The target is an SCP-like protein from Teladorsagia circumcincta.

Target sequence: MTDEIRNRALEAHNYRRSRLANGFVKNKNKKNLPKASDMLGMIYSCEMENTAMASAKRCSIRQDPTLPPDVQENHYLVPKDSTSQTSEQALITAIKHWWSQIRETGGIGHGVTFTSYNLGKPIEWFTRMAWATTQYVGCAATPCGSNLWGVVCHYKPGGNILGEHLYKKGDPCTACPPSYQCTERKLCSPA

Starting antibody Fv (heavy chain H: and light chain L:, each numbered sequentially): VH: QVQLLESGGKLVKPGGSLRLSCAASGFTFSTNYMIWIRQAPGKGLEWISYIWSDENFPIYADSLMGRFTISRDNAKNSLYLQMNSLRTEDTAVYYCARRVYQFDLDGSFSRVIDHWGQGTLVTVSS VL: DIVMTQSPLSLPVTPGEPASISCRSSQSLVDDDGDTLLEWYLQKPGQSPQLLIYLASKRASGVPDRFSGSGSGTDFTLKISRVEAEDAGVYYCMQSLDGQKTFGGGTKVEIK

Predicted complex (target, then binder):
């Protein structure tokens, strides 16, 4: 992982979170999800990167069963082929894949609620990335033999809490936490 | 070299059931999305279903009305299609195929169908 | 479901001449990232389909540069600048934007 790759991963998350907060993200039924009033801009975390790297080195198709408390994981084994030749390309491929589940598999609608219907389904990858109160992200991409990349991102504080909303509905930044300010991208950021 | 080999196609009476298999080799099966596509005689291509590589979550064409079940066995490098309540309109060549990411240098990407099996013929006739 | 309409249904072509195939979708195929999720496949006689074009305009590996794809939103074109005998077969467009994947009806290219 280099600082350029870390910045690419962070920007890929915050760009998508900004689009969601501004009401530009469509679900599987081609309906725009509601605007988010409390969407935090994520901050890159070397602590989350270290735990993500440890998980990525397992080269597993399964989520890490030993996740620290309050940490959520997105994982993907990316085939190493003509289109994913570098760790950066593999990382961006995984991020796009996880986010695309809102359109591919669906399961989140106007209520923006994480329910038991969503458990154990690919939509969980989207909802971890979209969880408004998740502040920290760290990612890793590592070779898994000659043909695969192990890609993992860790999120803290973790989302996907049963029965909770992904975010508060409303005009962007109108419900930011105390001492947070609105960025030009309409994300809540610490002052 | 990637190889996909379908089997199990045969003549079946309407209302019957049939299980198709696809044996995969030459790639890491457990990390690839797999797809079934069919082609009725003299007709075009029709998507049936696909299944995620690292999760067993099938997606089906709405027109099948729950009659077909896709599954995979990663230990055996095999993809399956269980077909129930077969109708004459299910007569087709059934293709097993692989979906992979195609990533362009400008940062854009899509999932494409880069390898198809040779197909297996299912005939539903009384 | 997104309906994919191809024209013409049949296209007889003299070798060395250009060919043009149209595909129209009932909805825009542009995703949230601005990518156009349209693909072209060729099924040669007696063979399984093969990928030609992805993202509306990008050639798959090993596809000759006489093949080009273009289009925006709902209207797409596959062009063959100089048709060769090996280009005979049925060409299908496919959208992969929706969870319900759909193909066009096909265009049969025949060599005179």
């Amino acid at each position: 992982m280099t600082d350029e790759i870390r910045n690419r991963a962070l920007e890929a998350h915050n760009y998508r979170r900004s689009r969601l907060a501004n009401g530009f993200v469509k679900n599987k039924n081609k309906k725009n999800l509601p605007k988010a009033s409390d969407m935090l801009g994520m901050i890159y975390s070397c602590e989350m990167e270290n735990t993500a790297m440890a998980s990525a080195k397992r080269c597993s198709i399964r989520q890490d069963p030993t996740l620290p408390p309050d940490v959520q994981e997105n994982h993907y084994l990316v085939p190493k082929d003509s289109t994913s030749q570098t760790s950066e390309q593999a990382l961006i491929t995984a991020i796009k894949h996880w986010w695309s589940q809102i359109r591919e598999t669906g399961g989140i609608g106007h209520g923006v609620t994480f329910t038991s219907y969503n458990l154990g389904k690919p939509i969980e990858w989207f909802t971890r990335m979209a969880w408004a109160t998740t502040q920290y992200v760290g990612c890793a991409a590592t070779p898994c033999g000659s043909n695969l990349w192990g890609v993992v991102c860790h999120y803290k504080p973790g989302g996907n809490i049963l029965g909770e909303h992904l975010y508060k509905k409303g005009d962007p930044c109108t419900a930011c936490p105390p001492s947070y300010q609105c960025t030009e991208r309409k994300l809540c950021s610490p002052a | 070299q990637v190889q996909l080999l379908e089997s199990g196609g045969k003549l079946v009476k309407p209302g019957g059931s049939l299980r198709l298999s696809c044996a995969a080799s030459g790639f890491t099966f457990s990390t690839n999305y797999m797809i079934w596509i069919r082609q009725a005689p003299g007709k075009g291509l029709e998507w049936i279903s696909y299944i995620w590589s690292d999760e067993n979550f099938p997606i089906y064409a709405d027109s099948l009305m729950g009659r077909f079940t896709i599954s995979r066995d990663n230990a055996k490098n095999s993809l399956y299609l269980q077909m129930n309540s077969l109708r004459t309109e299910d007569t087709a060549v059934y293709y097993c195929a692989r979906r992979v990411y195609q990533f362009d240098l400008d940062g854009s990407f899509s999932r494409v169908i880069d390898h198809w099996g040779q197909g297996t013929l299912v005939t539903v006739s009384s | 479901d997104i309906v994919m309409t191809q024209s013409p249904l049949s296209l007889p072509v003299t070798p060395g001449e250009p060919a043009s195939i149209s595909c129209r979708s009932s909805q825009s195929l542009v995703d949230d990232d601005g990518d156009t999720l349209l693909e072209w496949y060729l099924q040669k006689p007696g063979q399984s389909p093969q990928l030609l074009i992805y993202l509306a305009s990008k050639r798959a590996s090993g596809v000759p540069d006489r093949f080009s794809g273009s289009g925006s939103g709902t209207d797409f074109t596959l062009k063959i600048s100089r048709v060769e005998a090996e280009d005979a077969g049925v060409y299908y467009c496919m959208q992969s934007l929706d969870g319900q994947k759909t193909f066009g009806g096909g265009t049969k290219v025949e060599i005179k």

All structures and binding effects described here were computed, not measured.

The first variant changed H:Asp54 to Glu in CDR-H2 and L:Leu97 to Tyr in CDR-L3. The aspartate had rested against target Ile61, and the leucine against target Arg103. The pair was expected to strengthen the complex, so it became the template, the best design so far and the base for further mutations. H:Glu54 reached Tyr76 as well as Ile61, and L:Tyr97 added a backbone hydrogen bond to Arg103, although H:Tyr33 lost contact with His97. Either larger side chain may have filled the interface better.

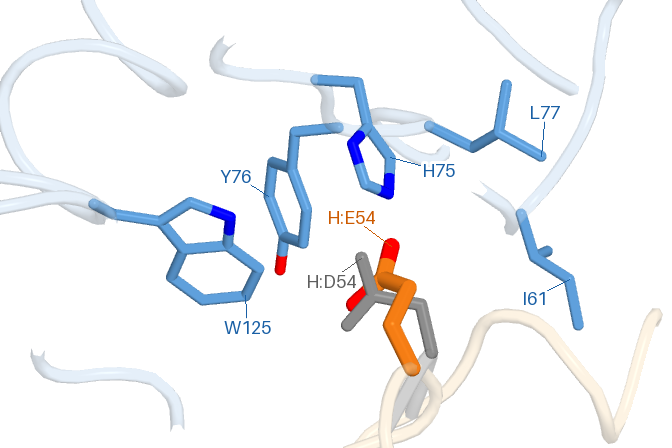
H:Asp54 to Glu near Ile61 and Tyr76, with the old side chain in gray, the new one in orange and target residues in blue. Dashes in these pictures mark polar contacts in a single prediction; some don't hold up in repeat predictions, and the text doesn't count them.

Next came H:Tyr50 to Lys with H:Arg111 to His. The tyrosine had hydrogen-bonded to target Glu104 and the arginine, in CDR-H3, to target His97. In the prediction, these mutations hurt binding badly. No reliable complex emerged, so the new contacts were unknown. Histidine may have been too short to replace arginine, or lysine a poor substitute for the ring.

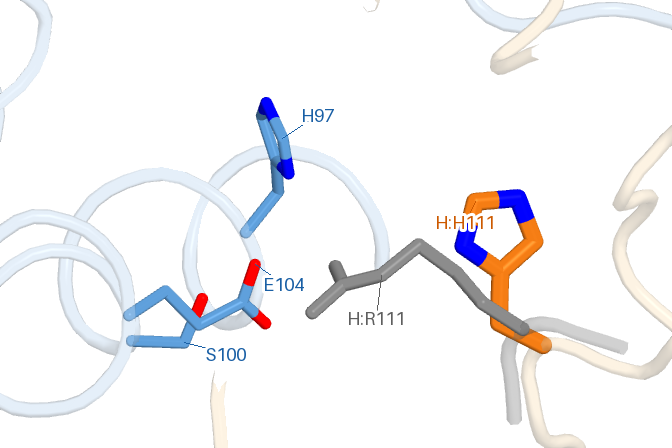
H:Arg111 to His, with target His97, Ser100 and Glu104.

Another variant combined H:Thr31 to Gln, H:Asn32 to Tyr and L:Tyr97 to Phe. In CDR-H1, the threonine had lain against target Leu77 and Leu148, while the asparagine had no consistent partner. L:Tyr97 had contacted Arg103. Under these mutations, the modelled interface became far weaker. The antibody could not be placed with confidence, and no single mutation could be blamed.

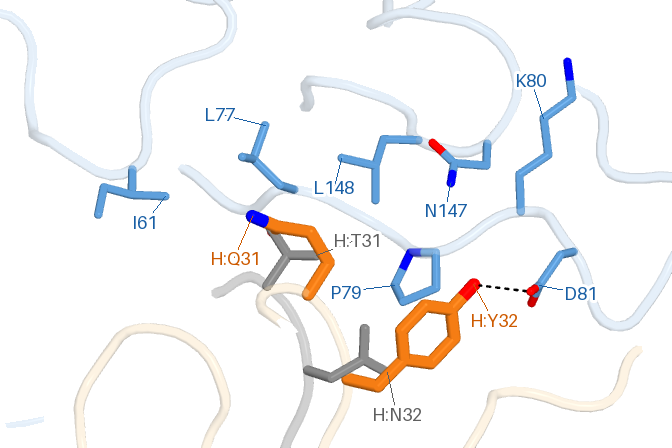
H:Thr31 to Gln and H:Asn32 to Tyr, with target Leu77, Pro79 and Leu148.

L:Tyr97 to Phe was then combined with H:Tyr50 to Phe and H:Arg111 to Leu, at the positions facing Arg103, Glu104 and His97 respectively. This variant was predicted to bind far less tightly than the template. Again there was no trustworthy binding geometry. Neither new heavy-chain side chain could donate a hydrogen bond, and both variants altering this pair had fared poorly, suggesting that at least one of the original residues mattered greatly.

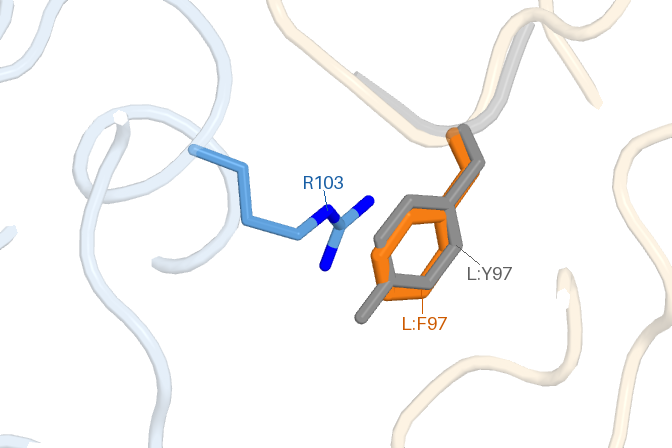
L:Tyr97 to Phe beside target Arg103.

L:Tyr97 to Phe was also tested alone, removing the hydroxyl from the ring that lay on Arg103. Computed binding strength seemed level with the template, which was retained. Phenylalanine kept both the packing and the backbone hydrogen bond, though H:Thr31 slipped off Leu77. The hydroxyl appeared dispensable, pointing to the heavy-chain mutations as the trouble in the two preceding variants.

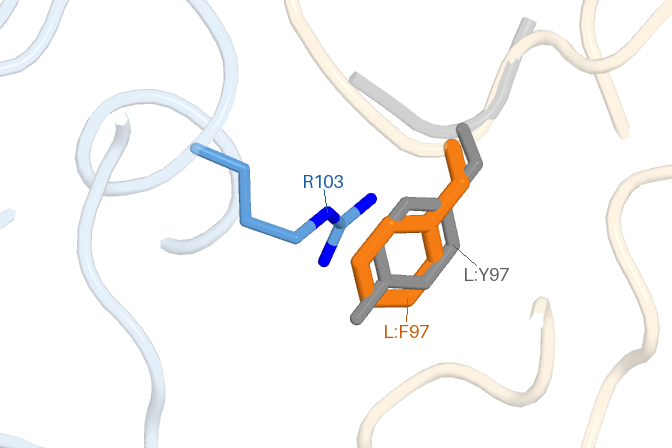
The single mutation L:Tyr97 to Phe, with target Arg103.

In CDR-L1, L:Asp33 was changed to Gln. The aspartate had formed salt bridges with target Arg16 and Lys96. The bottom line was much poorer predicted binding, without a dependable model of the complex. Glutamine is longer and uncharged, so a compact negative group between these two basic residues was probably important.

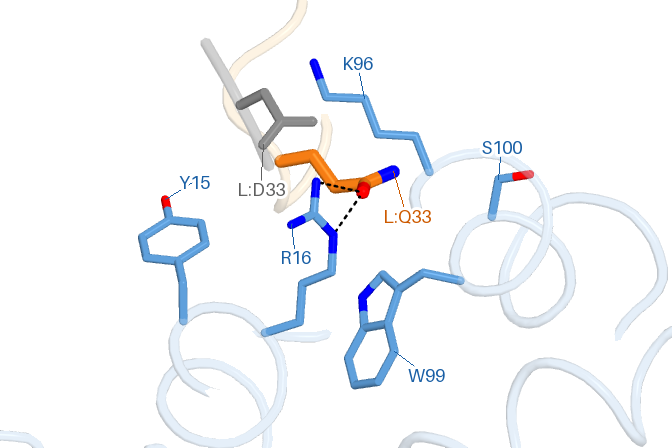
L:Asp33 to Gln, with target Arg16, Lys96 and Trp99.

The following mutation was H:Glu55 to Leu, at a CDR-H2 position that had only grazed target His75 and Gly120. It was expected to strengthen the complex and was carried forward. Leucine settled against Lys121, Pro122 and Trp125. The proline ring, the indole and the lysine's carbon chain offer a largely nonpolar surface, which likely suited leucine better than a carboxylate.

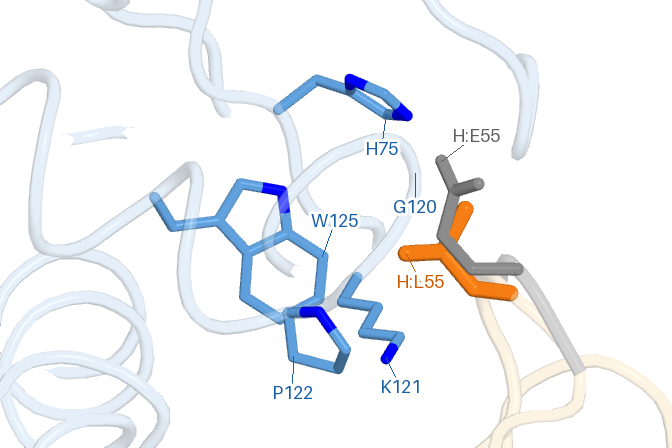
H:Glu55 to Leu, with target Lys121, Pro122 and Trp125.

Nearby, H:Phe57 was changed to Tyr. Its ring had covered target Thr105, Lys121 and Pro122. Evaluation of the model indicated that the mutation helped binding, and it joined the template. Tyrosine touched the same residues, while L:Asp33 lost some packing against Lys96. The contacts did not explain the gain.

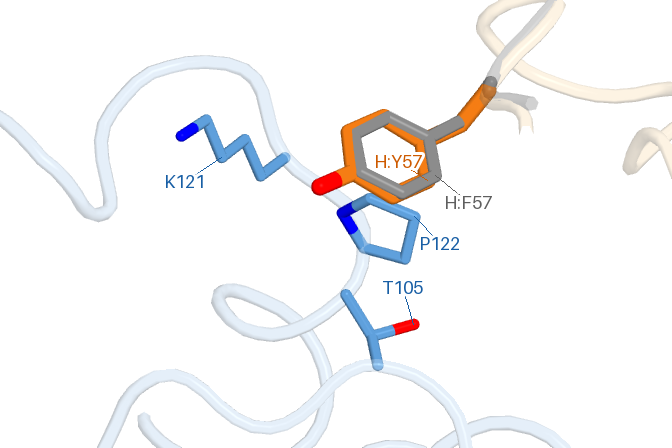
H:Phe57 to Tyr, with target Thr105, Lys121 and Pro122.

H:Thr31 to Val was paired with H:Trp52 to Glu. By then the threonine touched only Leu148, while the tryptophan lay against target His97, Gln101 and Glu104. With these mutations the predicted interface became stronger, and both were kept. Valine contacted Leu77 as well as Leu148, and H:Glu52 touched Pro122. H:Tyr33 returned to His97 with a hydrogen bond and H:Glu54 gained one to His75, although L:Asp32 lost one to Trp99. Valine plausibly suited the leucines, and removing the bulky indole may have let its neighbours approach, but the two effects were not separated.

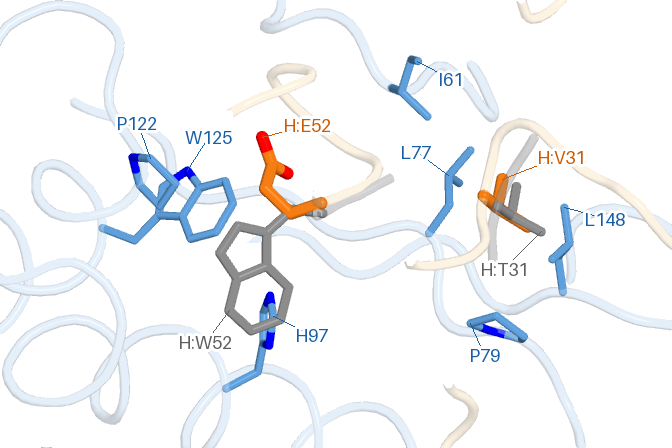
H:Trp52 to Glu and H:Thr31 to Val, with target Leu77, His97, Pro122 and Leu148.

In CDR-H3, H:Phe109 was changed to Leu. The ring had sat on Ile92, Thr93 and Lys96 of a target helix. The variant was predicted to bind about as well as the template and was not adopted. Leucine gave up Ile92, kept the other two and made a backbone hydrogen bond to Lys96. Elsewhere, the loop gained contact with Thr83 while H:Phe103 left Thr93. An aromatic ring seemed unnecessary at H:109.

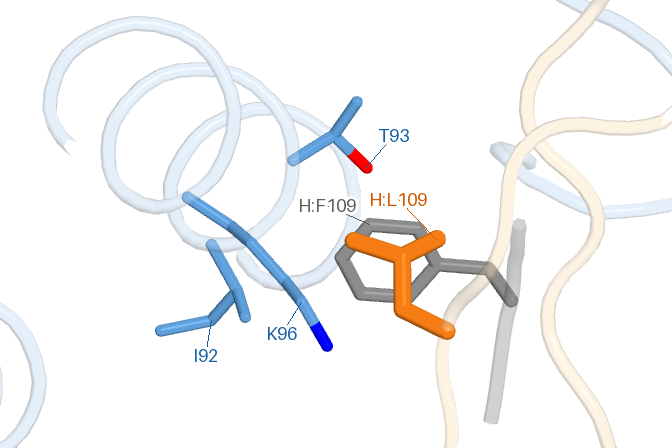
H:Phe109 to Leu, with target Ile92, Thr93 and Lys96.

H:Ile59 to Lys came together with L:Asp35 to Glu. The isoleucine had touched target Thr105, and the aspartate had formed a salt bridge with Lys96. Modelled binding strength was lower than for the template, which stayed in place. H:Lys59 reached Glu104 and hydrogen-bonded to Thr105, but L:Glu35 only brushed Lys96, and H:Tyr33 lost its hydrogen bond to His97. Losing the salt bridge may have outweighed the gains, though neither mutation was tested alone.

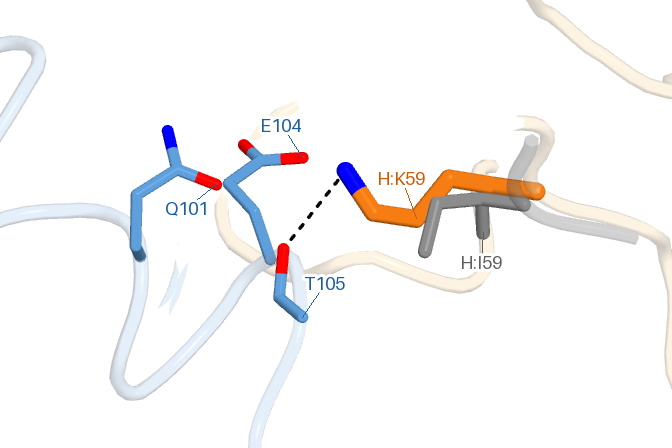
H:Ile59 to Lys, with target Gln101, Glu104 and Thr105.

A further variant made the changes H:Phe103 to Ile, H:Phe109 to Gln and L:Tyr97 to Trp. H:Phe103 had contacted target Gln85 and Thr93, H:Phe109 the stretch from Ile92 to Lys96, and L:Tyr97 Arg103. The net prediction was improved binding, and all three entered the template. H:Ile103 lay against Gln89, and H:Gln109 hydrogen-bonded to Thr93 while still touching Lys96. L:Trp97 kept its hold on Arg103 and extended to Lys26 and Lys30. L:Asp32 regained its hydrogen bond to Trp99, while H:Tyr101 lost Tyr76 and its hydrogen bond to His97. A broad indole suits long basic side chains, and glutamine suits a threonine hydroxyl, so either could have contributed.

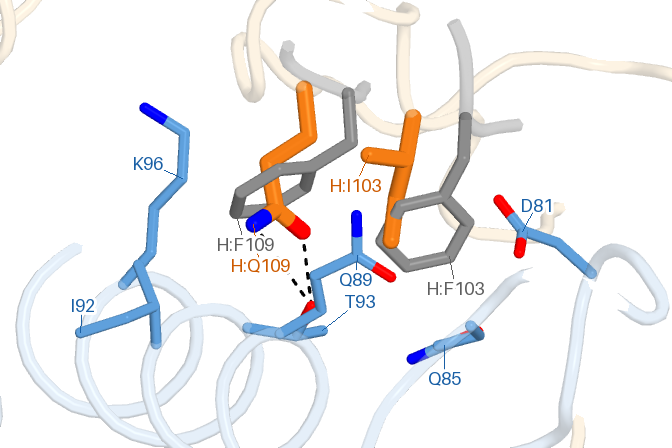
H:Phe103 to Ile and H:Phe109 to Gln, with target Gln89, Thr93 and Lys96.

H:Asn32 to Tyr, H:Glu54 to Asp and H:Tyr101 to Trp were then tried together. The asparagine had skimmed target Pro79, the glutamate had touched His75, Tyr76 and Trp125, and the tyrosine had lain on Thr93 and His97. The set was expected to leave the complex about as strong as before, so the template stood. H:Tyr32 packed against Pro79 and H:Trp101 added Tyr76 and Lys96, but the shorter H:Asp54 retained only Trp125. Gains and losses may have cancelled. Tolerance of H:Tyr32 here cast suspicion on H:Gln31 in the earlier CDR-H1 variant, although the template had changed since.

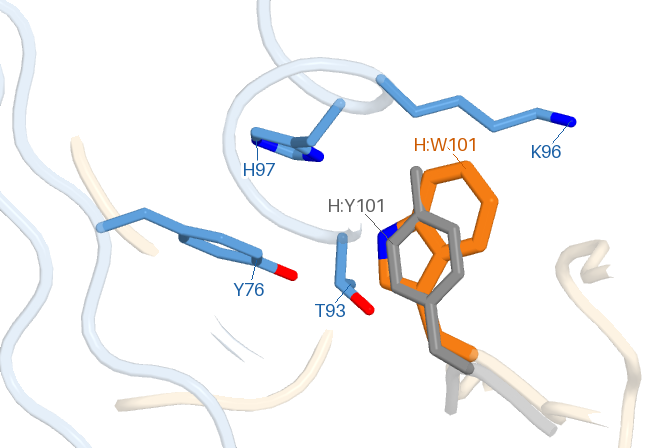
H:Tyr101 to Trp, with target Tyr76, Thr93, Lys96 and His97.

H:Asn32 to Phe was combined with H:Gln102 to Lys. The asparagine had been at the edge of Pro79, and the glutamine had no lasting target contact. When modelled, the pair neither helped nor hurt binding and was set aside. H:Phe32 rested on Pro79 and H:Lys102 only just reached Asp81, while H:Glu54 lost His75 and L:Trp97 lost Lys30. These peripheral positions seemed to offer little.

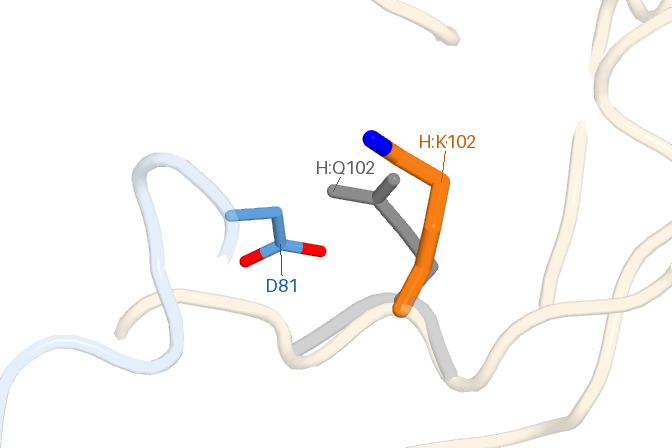
H:Gln102 to Lys near target Asp81.

The best design overall carried H:Thr31 to Val, H:Trp52 to Glu, H:Asp54 to Glu, H:Glu55 to Leu, H:Phe57 to Tyr, H:Phe103 to Ile, H:Phe109 to Gln and L:Leu97 to Trp. Its interface was confidently modelled, and it was predicted to bind far better than the starting antibody.

Final sequence: VH: QVQLLESGGKLVKPGGSLRLSCAASGFTFSVNYMIWIRQAPGKGLEWISYIESELNYPIYADSLMGRFTISRDNAKNSLYLQMNSLRTEDTAVYYCARRVYQIDLDGSQSRVIDHWGQGTLVTVSS VL: DIVMTQSPLSLPVTPGEPASISCRSSQSLVDDDGDTLLEWYLQKPGQSPQLLIYLASKRASGVPDRFSGSGSGTDFTLKISRVEAEDAGVYYCMQSWDGQKTFGGGTKVEIK

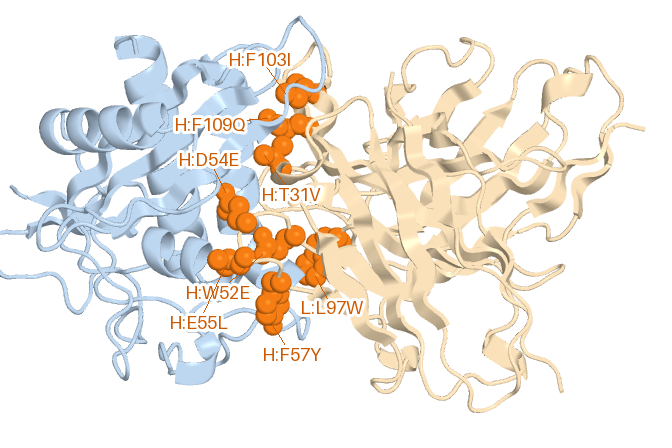
The whole final complex, with the target in pale blue, the antibody in pale orange and side chains that differ from the start as orange spheres.

Against this target, the predictions favored acidic light-chain residues facing its basic surface. L:Asp33 bridged Arg16 and Lys96, L:Asp31 and L:Asp35 also paired with Lys96, L:Asp32 with Arg19, and L:Asp98 with Lys30. They also favored keeping hydrogen-bond donors at H:Tyr50 and H:Arg111, facing Glu104 and His97, with L:Lys101 supplying a positive charge for Glu104.

Around these polar contacts, the preferred side chains were leucine at H:55 and tyrosine at H:57, over the patch around Pro122. Designs that gained through combined mutations also had valine at H:31 against Leu77 and Leu148, glutamate at H:52 and H:54, isoleucine at H:103, glutamine at H:109 and an aromatic ring at L:97 over Arg103.

The predictions argued most directly against replacing L:Asp33 with a neutral residue, and against replacing H:Tyr50 and H:Arg111 together. Glutamine at H:31 and the pairing of H:Lys59 with L:Glu35 were also suspect, while variants adding an aromatic ring at H:32 brought no predicted benefit.